# Designing a nanobody against a HicA family toxin

The target was a type II toxin-antitoxin system HicA family toxin from a Chloroflexota bacterium.

Target sequence: MPRRPRVTGRKVAKVLEKAGFILSRTRGSHHIYRHPESGRRVTVPVHRGRIIPPGTLANILRQAGLNWEDFEGLL

Starting nanobody, numbered sequentially along the chain: EVQLVESGGGLVQAGGSLRLSCVASGIISDSSHLAWYRQPPGNERDWVATIFSSYTIYADSVKGRFTVSRDNAKNTLYLQMNSLEPEDTATYYCWDRDNKIWGQGTLVTVSS

Here is the predicted structure of the unmutated complex.
Amino acid sequence: MPRRPRVTGRKVAKVLEKAGFILSRTRGSHHIYRHPESGRRVTVPVHRGRIIPPGTLANILRQAGLNWEDFEGLL
Amino acid sequence: EVQLVESGGGLVQAGGSLRLSCVASGIISDSSHLAWYRQPPGNERDWVATIFSSYTIYADSVKGRFTVSRDNAKNTLYLQMNSLEPEDTATYYCWDRDNKIWGQGTLVTVSS
């Protein structure tokens, strides 16, 4: 089975920014991104050097409306 | 600077299809954040779809019926609209977020 990408929260945040999301607020380590046109909202846990757990990454992509192919193409 | 001109609007029966075009006077690319909006008569302008690189996202009301695409060689953004409903009646605008430029709009009327 192919493995999901192992990425930090910071890397995920950069992908969201490329897709047009904008940082809306920060609550501790949780960075909240909003897509200004669609109104979608995505919470990203950002911890220096830590890899986002696979389940958390899947949820982030679902909230953002990104499939895995989109995500990989924006890395 | 960049100017956007929509075309392709018209009168169509419910269930029909139309393809809208938005031609940019400047260069559009995979790096451009481009969108379609629509303004139904007497209502606010509503977001329809966004494209950036290969990433596309749609309003729930048009998902599965509308397809946004881009032809960089022609500096053109497209909106393919299928299975049109009377509720899709609106003036359709293209939007360039990076330059903050709206097109002039093209009217789509869907009759029952």

Every structure and outcome described here came from a model's prediction, and none from an experiment.

## CDR2 and its neighbouring loops

With the binder edits F52→P, S54→M and R97→N, predicted binding came out weaker than for the starting design. F52 had rested against the target's K18, A19 and L74, while R97 had made a salt bridge to target E37 and a hydrogen bond to the G20 backbone. Proline offers no aromatic face and asparagine no charge, so either loss could have mattered. The variant had no reliable placement on the target, which left its new contacts unknown.

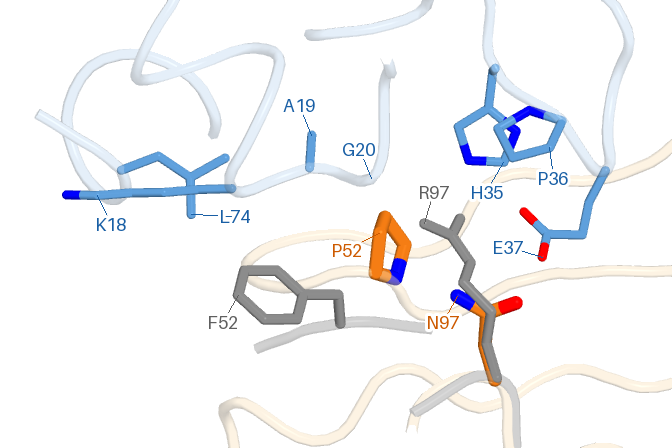
R97→N and F52→P overlaid on the earlier pose near target K18, A19, G20 and E37, with old side chains gray, new ones orange and target residues blue. These views use one predicted model apiece and draw its polar contacts as dashes; a bond that most other predictions lack is treated as absent in the text.

After F52→W, S53→R and S54→R, the binder was predicted to hold more loosely than the starting design. S53 had made no lasting contact, and S54 had only grazed the target's D70. Tryptophan kept an aromatic ring at 52, but three larger neighbours may have been too much for the loop. No dependable binding geometry emerged to test that idea.

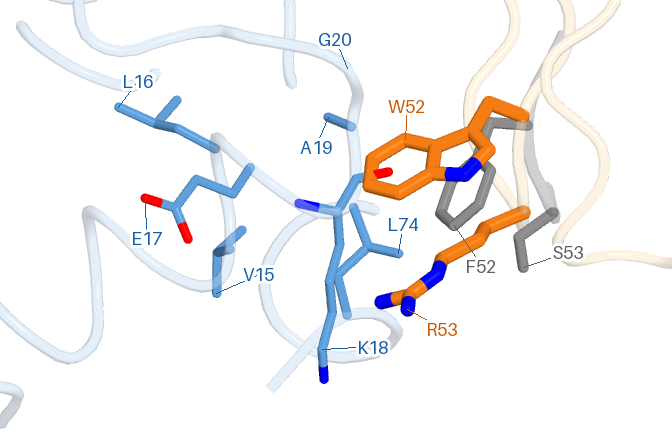
F52→W and S53→R overlaid on the earlier pose, beside target K18, A19 and L74.

The pair T50→K and S54→Y left the binder less sticky in the model than the starting design. T50 had sat against the target's H35, where a long, charged lysine might fit poorly, and tyrosine added considerable bulk near target D70. Where this variant would sit remained uncertain.

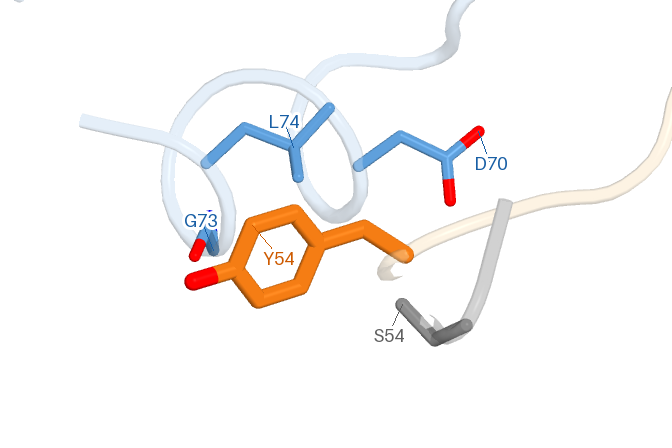
S54→Y overlaid on the earlier pose, near target D70, G73 and L74.

With F52→W, S53→D and Y55→I, computed binding was weaker than at the start. Y55 had done two jobs, lying against the target's A19 and L66 and hydrogen bonding to the A64 backbone. Isoleucine has neither the ring nor the hydroxyl, a plausible cost, although the complex was too poorly defined to separate it from the other edits.

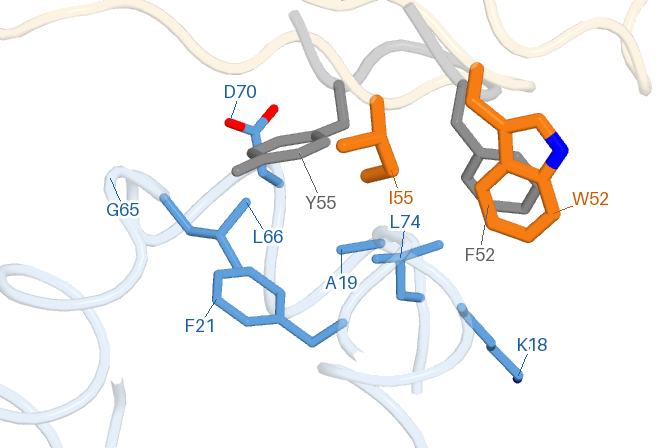
Y55→I and F52→W with target K18, A19, L66 and L74.

After H33→N, T50→N and I57→A, the expected grip was looser than the starting design's. The binder's H33 had hydrogen bonded to the target's K18 backbone, and T50 and I57 had touched target H35 and R40, respectively. Swapping in small or polar side chains probably thinned this contact surface, and the model found no convincing arrangement. The starting sequence remained the best design so far.

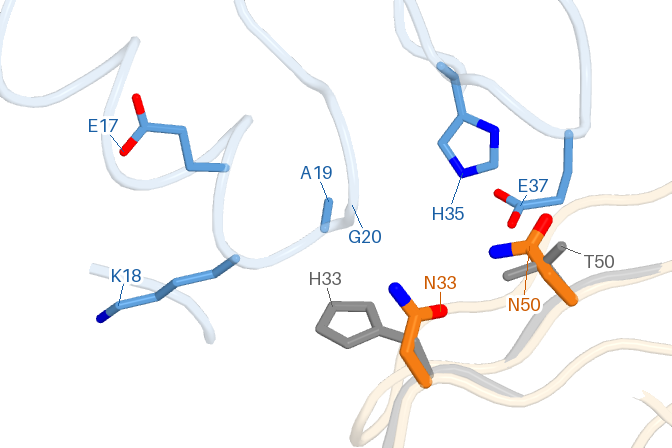
T50→N and H33→N overlaid on the earlier pose, near target K18, G20 and H35.

## Binder positions 54 and 57

Together, S54→T and I57→L made the binder far stickier in the prediction than the starting design. Where serine had only brushed the target's D70, T54 formed a hydrogen bond to it. L57 kept the contact with target R40 and added H35 and G65. Elsewhere, the binder's W95 now lay against target E37 and hydrogen bonded to it.

Both edits were conservative. Threonine's extra methyl may have steadied the hydroxyl, and leucine, which branches farther from the backbone than isoleucine, may have spread better across the surface. Their shares could not be separated, and both were carried forward in the new best design so far.

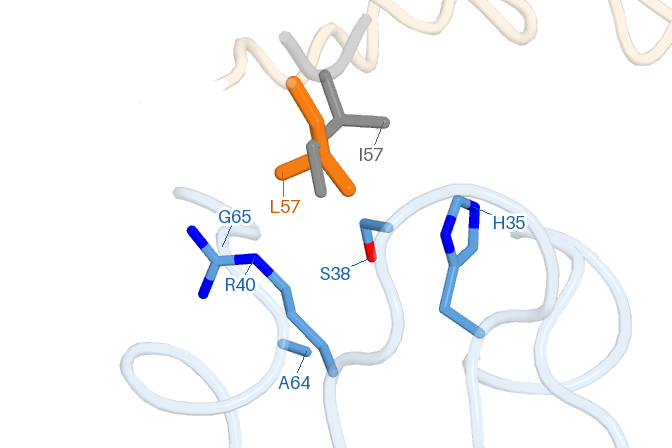
I57→L among target H35, R40 and G65.

With S31→D and L57→I, predicted binding came out far weaker than for the best design so far. Neither serine nor aspartate at 31 held a steady contact. Isoleucine still touched the target's H35 and R40 but lost G65, and the binder's W95 lost its hold on target E37. This suggested that the shape at 57 influenced how the whole binder seated, though the added charge at 31 could also have contributed.

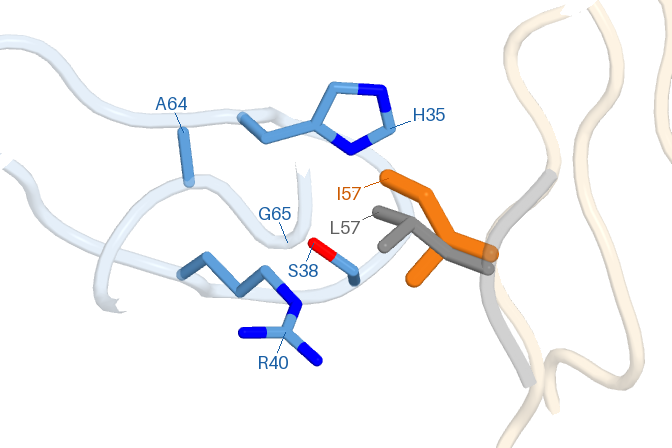
L57→I beside target H35, R40 and G65.

## Around target E37, D70 and A19

After T50→R, F52→L and R97→E, the binder was expected to hold far more loosely than the best design so far. R97 had lain along the target's G20, P36 and E37, and glutamate would put like charges where its salt bridge had been. T50 on target H35 also gave way to a much larger residue, and the F52 ring on K18 and A19 was gone. No trustworthy complex was obtained.

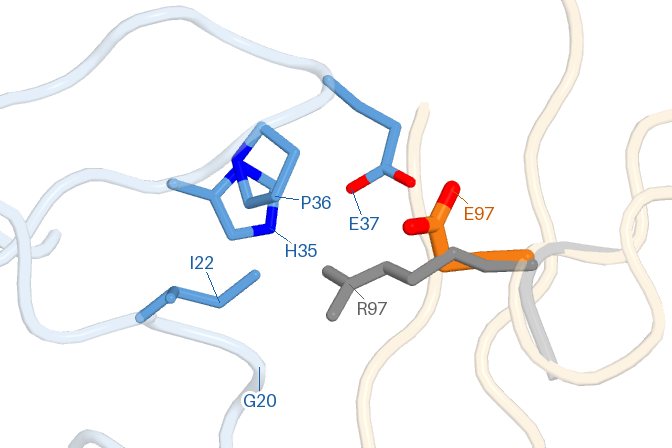
R97→E overlaid on the earlier pose, near target G20, P36 and E37.

The edits T54→E and L57→G rendered the modelled binder far less sticky than the best design so far. Glutamate replaced a hydrogen bond partner of the target's D70 with a charge likely to repel it. Glycine removed the entire side chain that had covered target H35, R40 and G65. Either could explain the result, as the variant could not be placed with confidence.

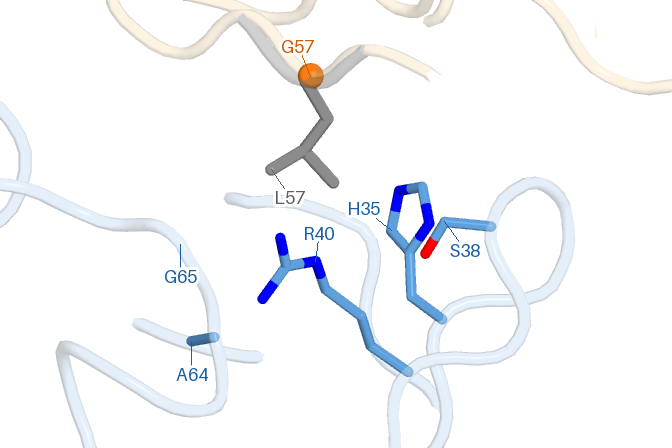
L57→G overlaid on the earlier pose, by target H35, R40 and G65.

With A35→I, L57→S and R97→L, computed binding fell far below that of the best design so far, and the binder's position became uncertain. Its A35 had only just reached the target's E37, so isoleucine may have crowded that spot. Leucine at 97 could not pair with the E37 charge, and serine offered little of the nonpolar surface that L57 had supplied.

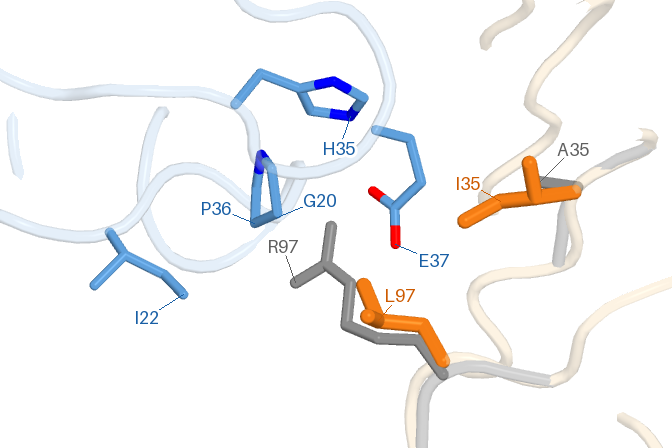
R97→L and A35→I overlaid on the earlier pose, near target G20, P36 and E37.

After A35→E and F52→L, the predicted hold was much looser than for the best design so far. Glutamate put an acid close to the target's E37, while leucine took away the flat ring that had met target K18 and A19. Repulsion and poorer packing were both reasonable explanations, but no reliable structure distinguished them.

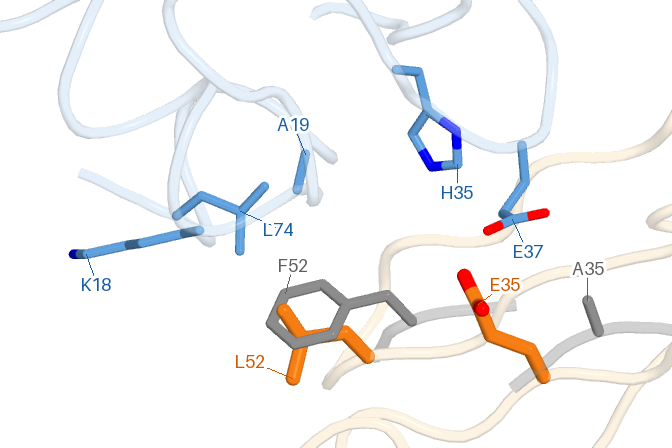
F52→L and A35→E with target K18, A19 and E37.

Combining T54→K, Y55→Q and R97→H made the binder far less sticky in the model than the best design so far. Lysine might in principle have paired with the target's D70, but no settled complex showed it doing so. Glutamine lacked the ring that Y55 had laid across target A19, G65 and L66. Histidine, shorter than arginine and mostly neutral, was probably a poor partner for target E37.

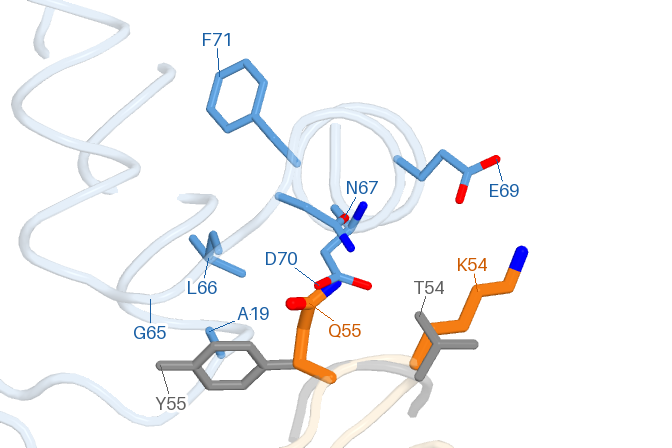
Y55→Q and T54→K overlaid on the earlier pose, near target A19, L66 and D70.

With Y55→K and R97→S, predicted binding was far weaker than for the best design so far. Both original residues had combined broad packing with a hydrogen bond to the target's backbone, at A64 and G20 respectively. Lysine brought charge to a largely nonpolar patch, and serine was likely too short to reach its neighbours. The new contacts could not be assigned.

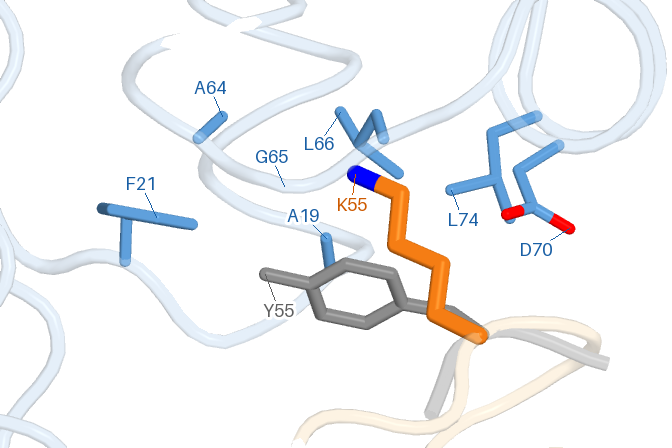
Y55→K overlaid on the earlier pose, near target A19, A64 and L66.

## Along CDR2 and the loop margins

After T56→R and L57→P, the binder was expected to bind much more loosely than the best design so far. T56 had merely skimmed the target's G65, whereas L57 had spanned H35, R40 and G65. Proline may have distorted the binder's backbone, and arginine added positive charge not far from target R40. Both remained guesses without a well-defined complex.

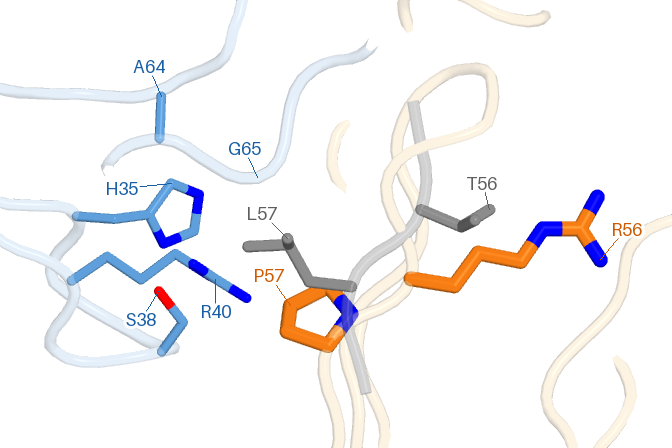
L57→P and T56→R beside target H35, R40 and G65.

The trio F52→L, T54→D and Y55→M left the modelled binder far less sticky than the best design so far, with no secure placement. Leucine and methionine kept the loop hydrophobic but removed both rings flanking the target's A19, along with the tyrosine hydroxyl. Aspartate also set an acid opposite target D70, so the loss could not be pinned on the rings alone.

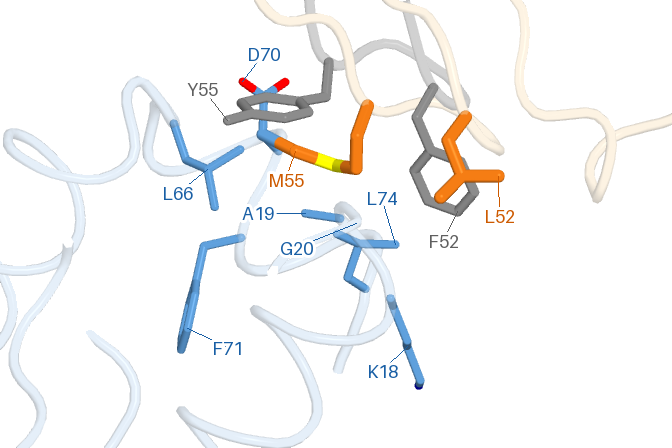
Y55→M and F52→L with target K18, A19, L66 and D70.

With S32→H, S53→R and N99→R, predicted binding came out stronger than for the best design so far, and all three edits were kept. None of the old side chains had held a steady contact, and H32 and R99 still did not. R53, however, lay against the target's L74, plausibly through the nonpolar stem of its side chain, and the binder's H33 gained a hydrogen bond to the target's G20 backbone.

No single edit could be credited. S53→R had earlier accompanied F52→W and S54→R in a design with weaker predicted binding, so its value may have depended on its neighbours.

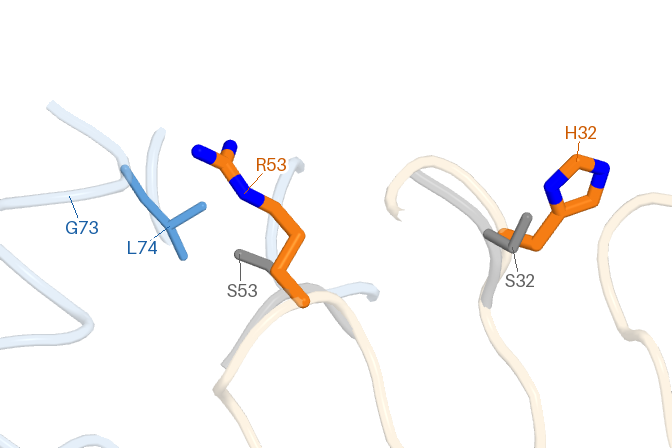
S53→R and S32→H with target G73 and L74.

## The assembled interface

That last design was the best overall, carrying S32→H, S53→R, S54→T, I57→L and N99→R. Its predicted binding was far stronger than the starting design's, although the modelled interface was only moderately confident.

Final sequence: EVQLVESGGGLVQAGGSLRLSCVASGIISDSHHLAWYRQPPGNERDWVATIFRTYTLYADSVKGRFTVSRDNAKNTLYLQMNSLEPEDTATYYCWDRDRKIWGQGTLVTVSS

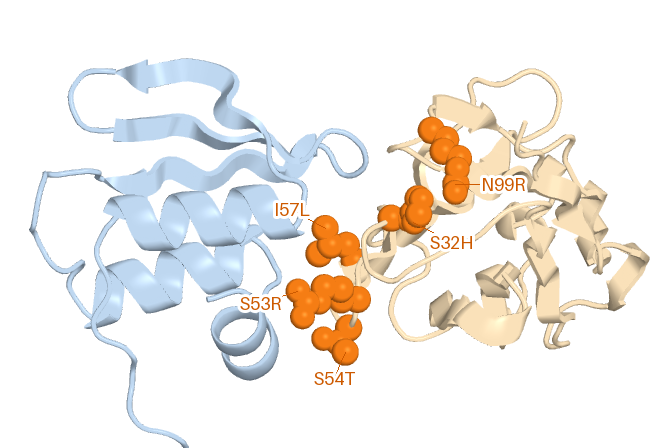
The whole final complex, with the target pale blue, the binder pale orange and the side chains that differ from the start as orange spheres.

## What this target wants from a binder

The predictions favored a CDR2 with aromatic rings at F52 and Y55, covering the target's K18, A19, G65 and L66, with Y55 also hydrogen bonding to the A64 backbone. They favored a small hydroxyl side chain at binder position 54 for target D70, and leucine at 57 across target H35, R40 and G65. The binder's compact T50 suited target H35, and arginine at 53 could reach target L74.

Outside CDR2, target E37 was the focus, met by the binder's positively charged R97, a hydrogen bond from W95 and packing from framework residues Y37 and W47. The binder's H33 and R97 supplied hydrogen bonds to the target backbone at K18 and G20.

The predictions disfavored designs that placed acids opposite target E37 or D70, enlarged binder positions 35 or 50, put long or bulky side chains at 54, or replaced F52, Y55, L57 or R97. Because edits always came in groups, these were patterns across designs and not isolated effects. The modelled gains came with conservative changes at existing contacts and with edits at positions that had been making none.